Client: The target is a DUF4157 domain-containing protein from Chryseosolibacter, possibly just one domain of it: MLPLKIYTRKRIFNYYTGLSFFIFIWISKLTKDETRLVRHEKIHFLQQVEMLFIFHWLLYAYFYIVSRAKGHGHYVAYRYNPFEIEAYDNEHDVNYLKTRGYFAWAGYVRKYHEFLSRNFEGLPRTRNTIY

The starting binder is a nanobody: QVQLQESGGGLVQAGDSLRLSCTTSGSTDGEYGVGWFRQAPGEEREFGASIDPIGYTYYADSVKGRFTISRDNAKNTVYLQMNSLKAEDTAVYYCAAWDVGSGPRESNYDYWGQGTQVTVSS

Here is the predicted structure of the unmutated complex.
């Protein structure tokens, strides 16, 4: 019965309501839609399984670091990582986990490159948000 | 506290268009994405569309191709252009906001408007 679900009372790292790592998913009790959140994190679990975990972690870090090296902040580097684009774009589809093809995240690499090349200069930056 | 106010609802005929507005006000010390939800009588609130601070849009399948979300940051207003309206689009439409600095979209629809009624007659 994988992945193993762990509930928390607080946001993970003071930011996230969910996290997927290895065979675990963490679900914050602060979430307002647990079913959607569990689906989102299970998408990340499938991404990890098909890439033997370690290759997913390395490639995730690669996409993130490249975005940061281009001058983007955490929000862009996180939210528009191809793995995150897949998860967010499909978290509302109740059938997605049943119909997902292997390496579906690869279909989002074009969107990643589109966002990687954008100039977000001139958008407001908050105290805790860097674009 | 962020406050949201919807406007633009009303009664229209099937096939017509309407444009809803969501204006944010109050203490705005963060950057906000906005989503539109709708709720028909006796049904649960349904996600429709969202736009984040950098302009990425996302649409539910039920409205894709007919609805367009956009924003005017100078006016602190997000628009929902609803075209080719159907009787099944009849609902109360709510805008909601999340602070991207406080968490990802799914965790942060913490601010909600009071809703605006859209009625589509056959």
């Amino acid at each position: 019965m994988l992945p193993l679900k762990i509930y928390t009372r607080k946001r993970i790292f003071n930011y996230y309501t969910g996290l997927s790592f290895f065979i675990f998913i963490w679900i914050s009790k602060l979430t307002k839609d647990e079913t959607r959140l569990v689906r989102h994190e299970k998408i990340h679990f499938l991404q990890q399984v098909e890439m033997l975990f370690i290759f997913h972690w390395l490639l995730y870090a690669y996409f993130y670091i490249v975005s940061r090296a281009k001058g983007h902040g955490h929000y862009v580097a996180y939210r528009y990582n191809p793995f995150e684009i897949e998860a967010y774009d499909n978290e509302h589809d109740v059938n997605y986990l049943k119909t997902r093809g292997y390496f579906a995240w690869a279909g989002y690499v074009r969107k990643y490159h589109e966002f990687l090349s954008r100039n977000f200069e001139g958008l407001p930056r908050t105290r805790n948000t860097i674009y | 506290q962020v406050q949201l106010q919807e406007s633009g609802g009303g009664l229209v005929q099937a096939g017509d268009s309407l444009r809803l507005s969501c204006t944010t006000s109050g203490s705005t010390d963060g950057e906000y994405g906005v989503g539109w939800f709708r709720q028909a009588p006796g049904e649960e609130r349904e996600f429709g569309a969202s736009i984040d601070p950098i302009g990425y849009t996302y649409y539910a399948d039920s409205v894709k191709g007919r609805f367009t979300i956009s924003r005017d940051n100078a006016k602190n207003t997000v628009y929902l252009q609803m075209n080719s309206l159907k009787a099944e689009d009849t609902a109360v439409y709510y805008c909601a906001a999340w602070d991207v600095g406080s968490g990802p979209r799914e965790s942060n629809y913490d601010y909600w408007g009071q809703g605006t009624q859209v009625t589509v007659s056959s």

Where do they meet?

Consultant: Numbering runs sequentially along each chain, without an antibody scheme. The binder's CDR2 sits against target Y75, Y80, D89 and F115, CDR1 reaches Y131, and CDR3 lies across Y15, Y16, R36 and Y88. All structures and outcomes here are computed, not measured.

Client: Take S102G+E106M, both in CDR3. What do the original residues touch?

Consultant: S102 grazes target R11 and Y15, while E106 rests on R36 and Y88 and hydrogen-bonds to R36 through its backbone. The pair is predicted to be severely damaging, and no reliable pose emerges. Glycine may loosen the loop, or methionine may suit this polar patch poorly.

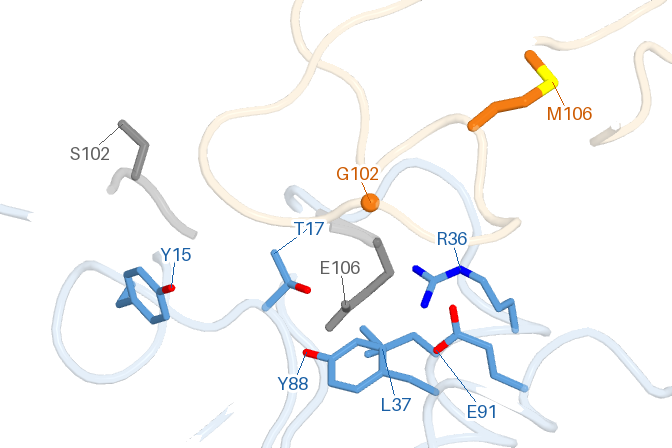
S102G+E106M laid onto the earlier pose near target Y15, R36 and Y88, with old side chains gray, new ones orange and target residues blue. Throughout, dashed lines are the polar contacts of just the one model drawn; the text follows the consensus of the predictions, so the two can differ.

Client: And S102Y alone, at that lightly touching position?

Consultant: It is predicted to be tolerated, without benefit, so the start remains the working design. Tyrosine also just brushes target R11 and Y15, apparently finding little use for its ring.

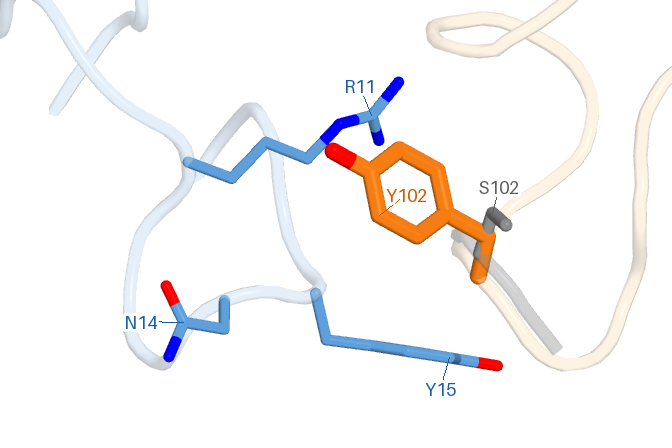
S102Y beside target R11, N14 and Y15.

Client: What about Y58K+R105G?

Consultant: In CDR2, Y58 lies against target D89 and bonds to its backbone. In CDR3, R105 bonds to the Y88 backbone and pairs with E91, but sits near the positive R79. This design outperforms by a wide margin in silico and becomes the working design. K58 takes over the Y88 bond and E91 salt bridge, while G105 makes no stable contact. Plausibly this preserves the charge pair without the repulsion, though neither mutation can be credited alone.

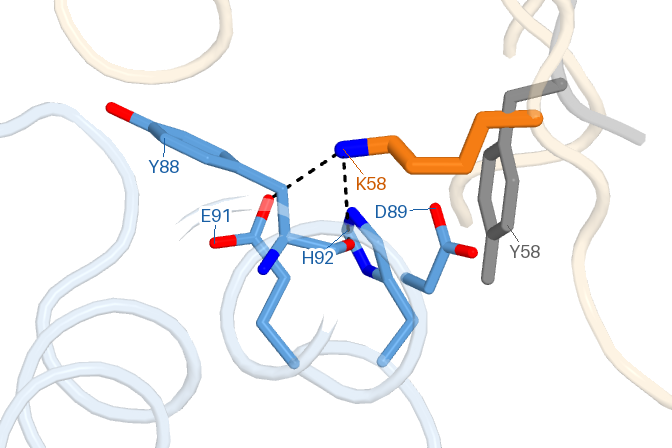
Y58K with target Y88, D89, E91 and H92.

Client: How does P53E+S107I fare?

Consultant: P53, in CDR2, skims target Y75, L123 and Y131, and S107, in CDR3, rests on T17. The combination is expected to hurt badly and gives no trustworthy pose, so it is dropped. Losing proline's rigidity, putting charge beside hydrophobic residues or crowding T17 could each contribute.

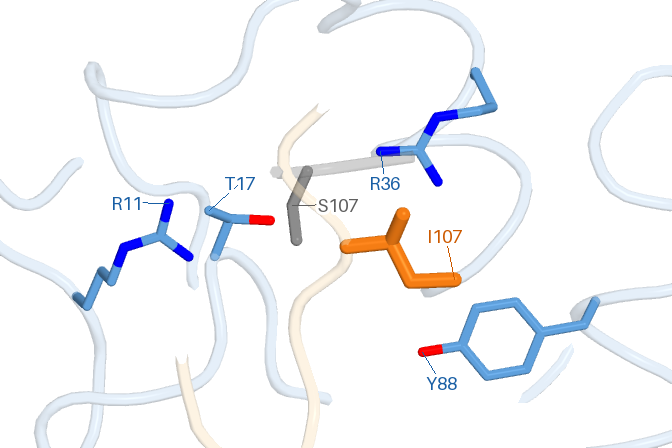
S107I laid onto the earlier pose, near target R11, T17 and R36.

Client: Next is D52M+K58N, both in CDR2.

Consultant: D52 hydrogen-bonds to target Y75 and Y80, and K58 holds E91 and the Y88 backbone. The design underperforms drastically in silico, with no dependable placement. Methionine cannot replace aspartate's hydrogen bonds and asparagine cannot form a salt bridge, so either loss may matter.

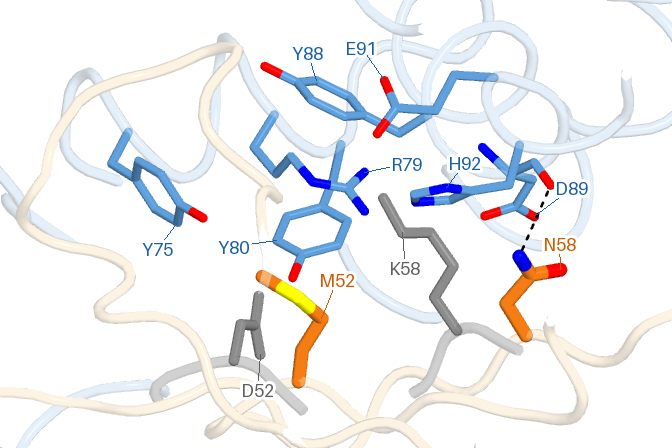
D52M+K58N with target Y75, Y80, Y88 and E91.

Client: What happens with Y56E, in the same loop?

Consultant: Y56 nestles among target Y80, D89, K111 and F115, hydrogen-bonding to D89. Replacing it is predicted to be highly damaging, and the pose becomes uncertain. Glutamate probably sacrifices the aromatic packing while bringing negative charge up to D89.

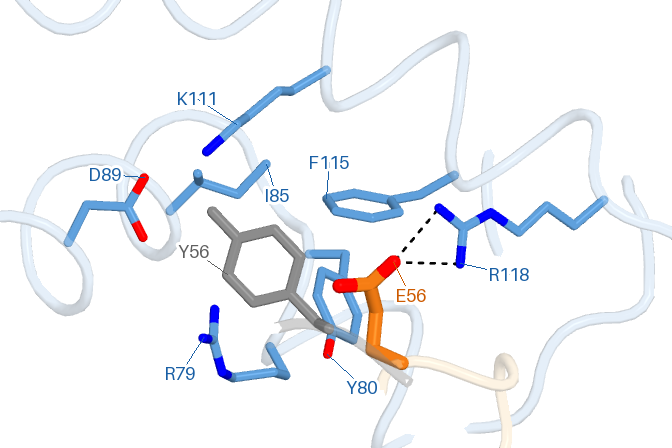
Y56E among target Y80, D89, K111 and F115.

Client: And N108D, in CDR3, where the asparagine hydrogen-bonds to target R11?

Consultant: That is expected to help, and it joins the working design. D108 forms a salt bridge with target R36 and hydrogen-bonds to T17, T31 and the K32 backbone. Binder E106 also gains a salt bridge with R79, and S107 a bond to R36. Negative charge seems to suit this basic patch.

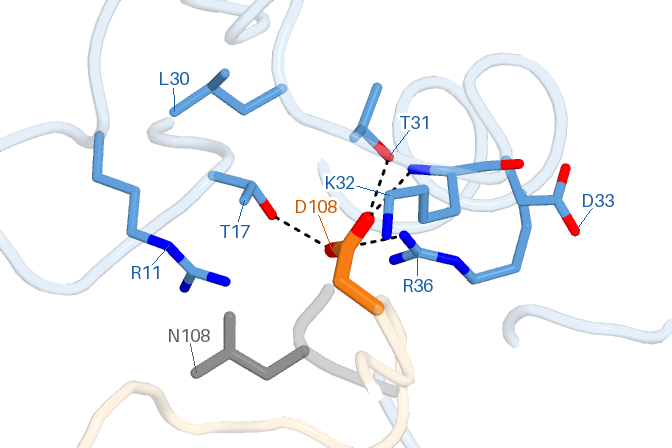
N108D with target R11, T17, T31, K32 and R36.

Client: What does E106K do?

Consultant: E106 now pairs with target R79 and rests on Y88, though close to the negative E91. The reversal underperforms in silico and is not kept. K106 finds a salt bridge with E41 and bonds to H40 and Y78, but binder S107 loses R36 and V100 loses its bond to Y15. The new contacts may come at the expense of the rest of the loop.

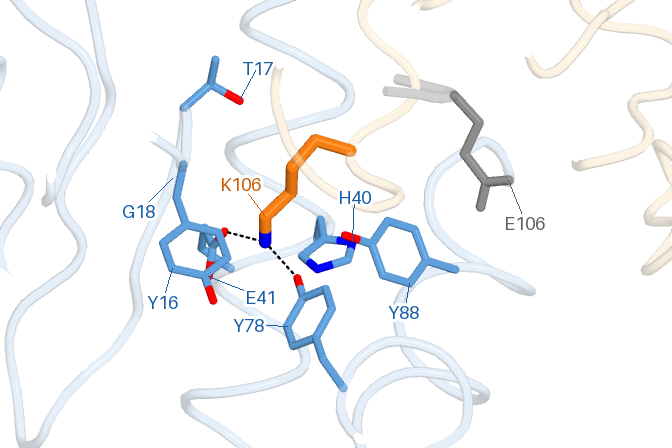
E106K near target H40, E41, Y78 and Y88, with the old binder laid onto the new pose.

Client: How about E31D+S107E?

Consultant: E31, in CDR1, lies against target P124 and Y131, while S107 bonds to R36 and E91. The pair is predicted to be advantageous and is carried forward. D31 contacts R125 and Y131 and bonds to the T126 backbone. E107 takes over the R79 salt bridge, despite nearby E91, and binder E106 moves to Y16, T17 and R11. Another acid may let CDR3 engage more of the target's arginines, but the CDR1 mutation could matter too.

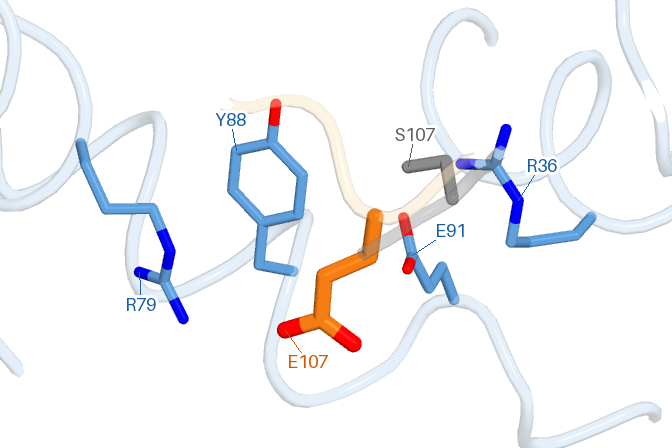
S107E with target R36, R79, Y88 and E91.

Client: Consider D52M+K58H, with D52 still bonded to target Y75 and Y80, and K58 to Y88 and E91.

Consultant: This is expected to hurt greatly, so the working design stands. M52 hardly reaches the tyrosines, and H58 leans on D89 without the salt bridge. Losing these polar links is the likely cause, though their shares cannot be separated.

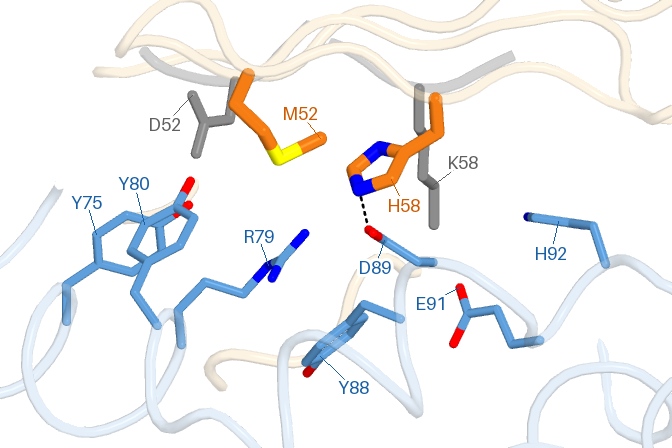
D52M+K58H with target Y75, Y80, D89 and E91.

Client: And K58Y+E106R?

Consultant: K58 has those same partners, while E106 pairs with target R11, rests on Y16 and hydrogen-bonds to T17. The design underperforms heavily in silico. Y58 only lies against D89, and R106 moves to Y88, close to the positive R79. Lost salt bridges and added repulsion probably combine.

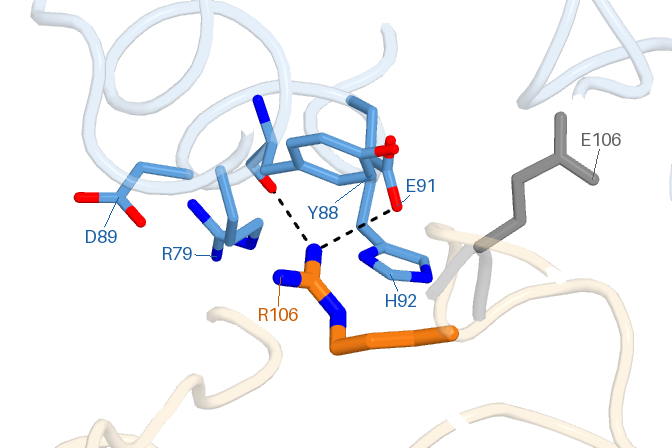
E106R near target R79, Y88 and E91, with the old binder laid onto the new pose.

Client: What if D108N restores the starting residue?

Consultant: D108 currently holds target R36, T31 and the K32 backbone. The reversion is predicted to be very damaging. N108 keeps K32 but loses T31 and the R36 salt bridge. Since the two side chains are nearly the same shape, charge is the likely difference.

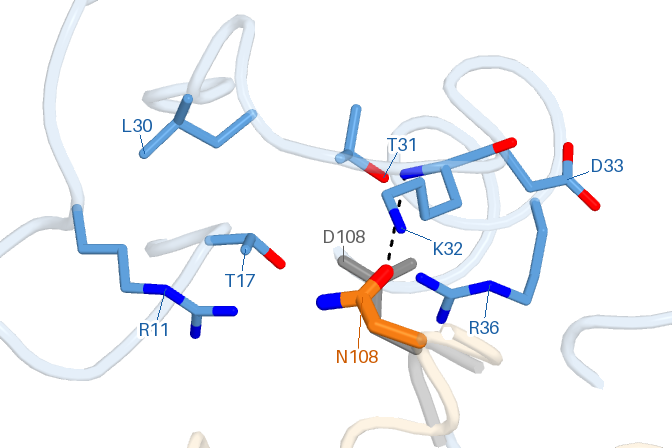
D108N with target T31, K32 and R36.

Client: What of G101I+E106Q, both in CDR3?

Consultant: G101's backbone bonds to target R127, and E106 engages R11, Y16 and T17. The pair is predicted to be tolerated, with no clear gain, and is not adopted. I101 rests on R125 and I130, while Q106 bonds to E41 and the T17 and G18 backbones. These contacts may offset the lost salt bridge, so an acid at 106 appears replaceable.

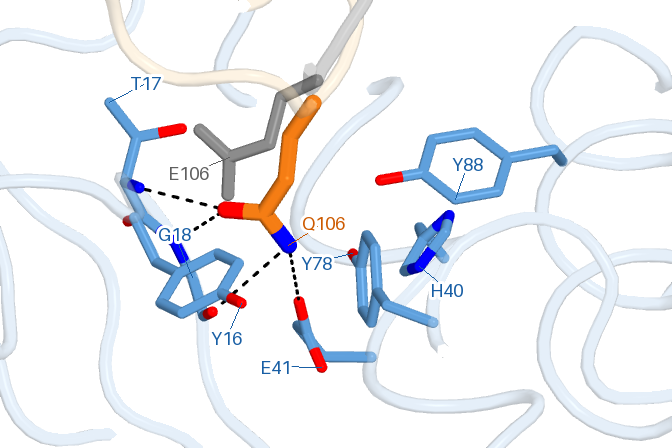
E106Q with target Y16, T17, G18 and E41.

Client: Now D108E, lengthening the residue that holds target R36, T31 and K32?

Consultant: It performs about equally in silico, so aspartate stays. E108 keeps those partners and adds T17, suggesting that charge matters more than length here.

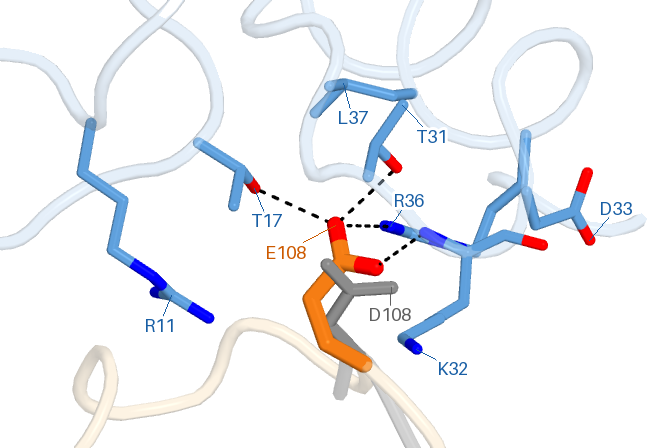
D108E with target T17, T31, K32 and R36.

Client: And S102Y+E106S?

Consultant: S102 now grazes target R127, and E106 still engages R11, Y16 and T17. The pair is expected to hurt and is left out. Y102 rests on R11, while S106 bonds to T17, R36 and Y88 but gives up Y16 and the salt bridge. Binder G103 also loses its bond to Y15. S102Y is neutral in the starting design, so the short serine is the likelier cause, though the background differs.

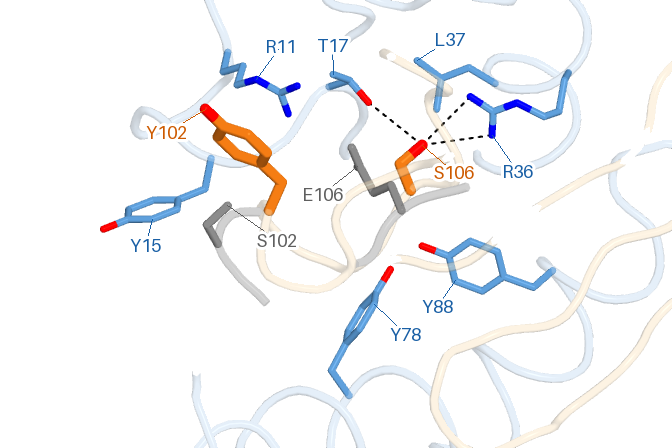
S102Y+E106S with target R11, T17, R36 and Y88.

Client: What about G105S, where glycine only skims target Y75 and Y88?

Consultant: It is predicted to be damaging. Serine merely brushes Y88, and binder G103 loses its backbone bond to Y15. The serine's own contacts explain little; perhaps the loop needs glycine's flexibility.

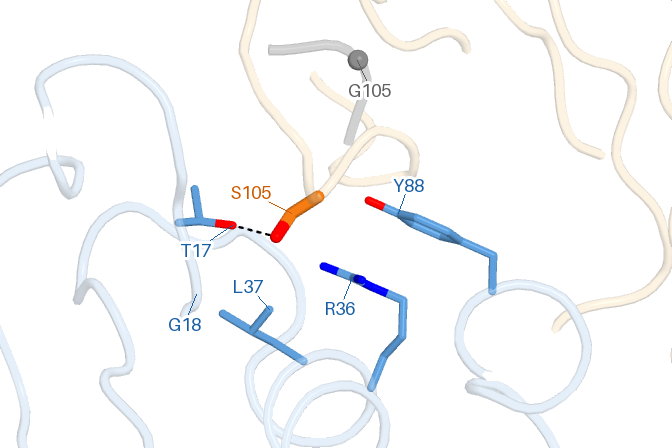
G105S near target R36 and Y88, with the old binder laid onto the new pose.

Client: How does S102K+E107D compare?

Consultant: S102 has only its faint contact with target R127, while E107 pairs with R79. This design underperforms in silico. K102 hardly touches R11 and Y15. D107 leaves R79 for T17, T31, K32 and R36, and binder P104 and E106 lose Y16. The loop appears to shift, which either mutation could cause.

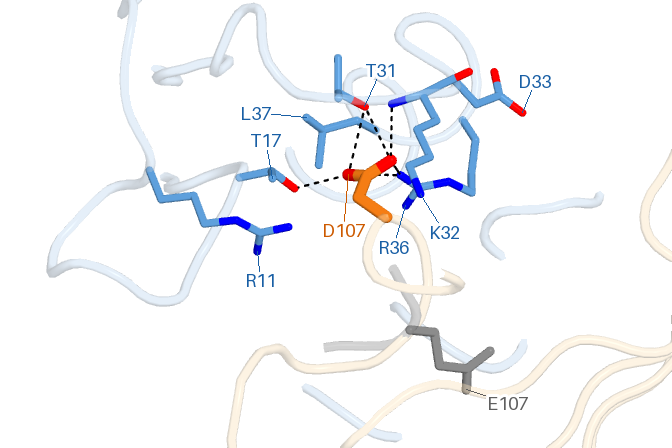
E107D near target T17, T31, K32 and R36, with the old binder laid onto the new pose.

Client: Which design is best overall?

Consultant: The one carrying E31D+Y58K+R105G+S107E+N108D. It far outperforms the start in silico, with a confidently modelled interface: QVQLQESGGGLVQAGDSLRLSCTTSGSTDGDYGVGWFRQAPGEEREFGASIDPIGYTKYADSVKGRFTISRDNAKNTVYLQMNSLKAEDTAVYYCAAWDVGSGPGEEDYDYWGQGTQVTVSS

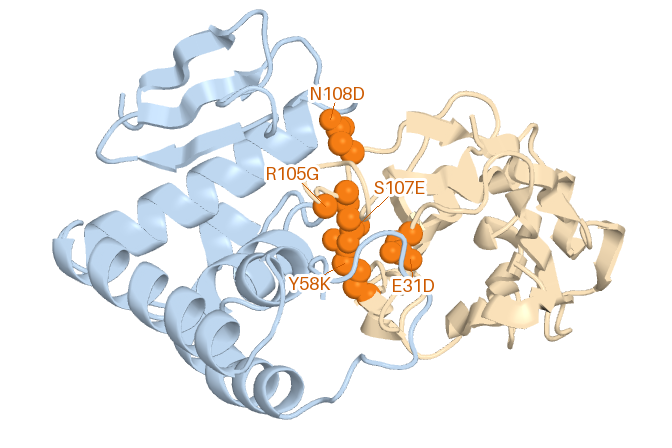
The final complex, with the target pale blue, the binder pale orange and side chains that differ from the start as orange spheres.

Client: So what does this target want from a binder?

Consultant: The predictions favor an acidic CDR3 facing the target's arginines. The clearest case is aspartate or glutamate at binder 108, against R36. Glutamates at 106 and 107 pair with R11 and R79, although glutamine at 106 is tolerated alongside G101I. Glycine is preferred to serine at 105, while 102 contributes little contact.

In CDR2, they favor tyrosine at 56, against target Y80 and F115. They also support aspartate at 52 for Y75 and Y80 and lysine at 58 for E91, though those positions only change alongside others. Binder I54 supplies hydrophobic contact with F115, F120 and L123 but is never varied, and D31's own contribution is unresolved.

They argue against an acid at 56, neutral asparagine at 108, positive charge at 106, and combinations that strip the polar links from 52 and 58.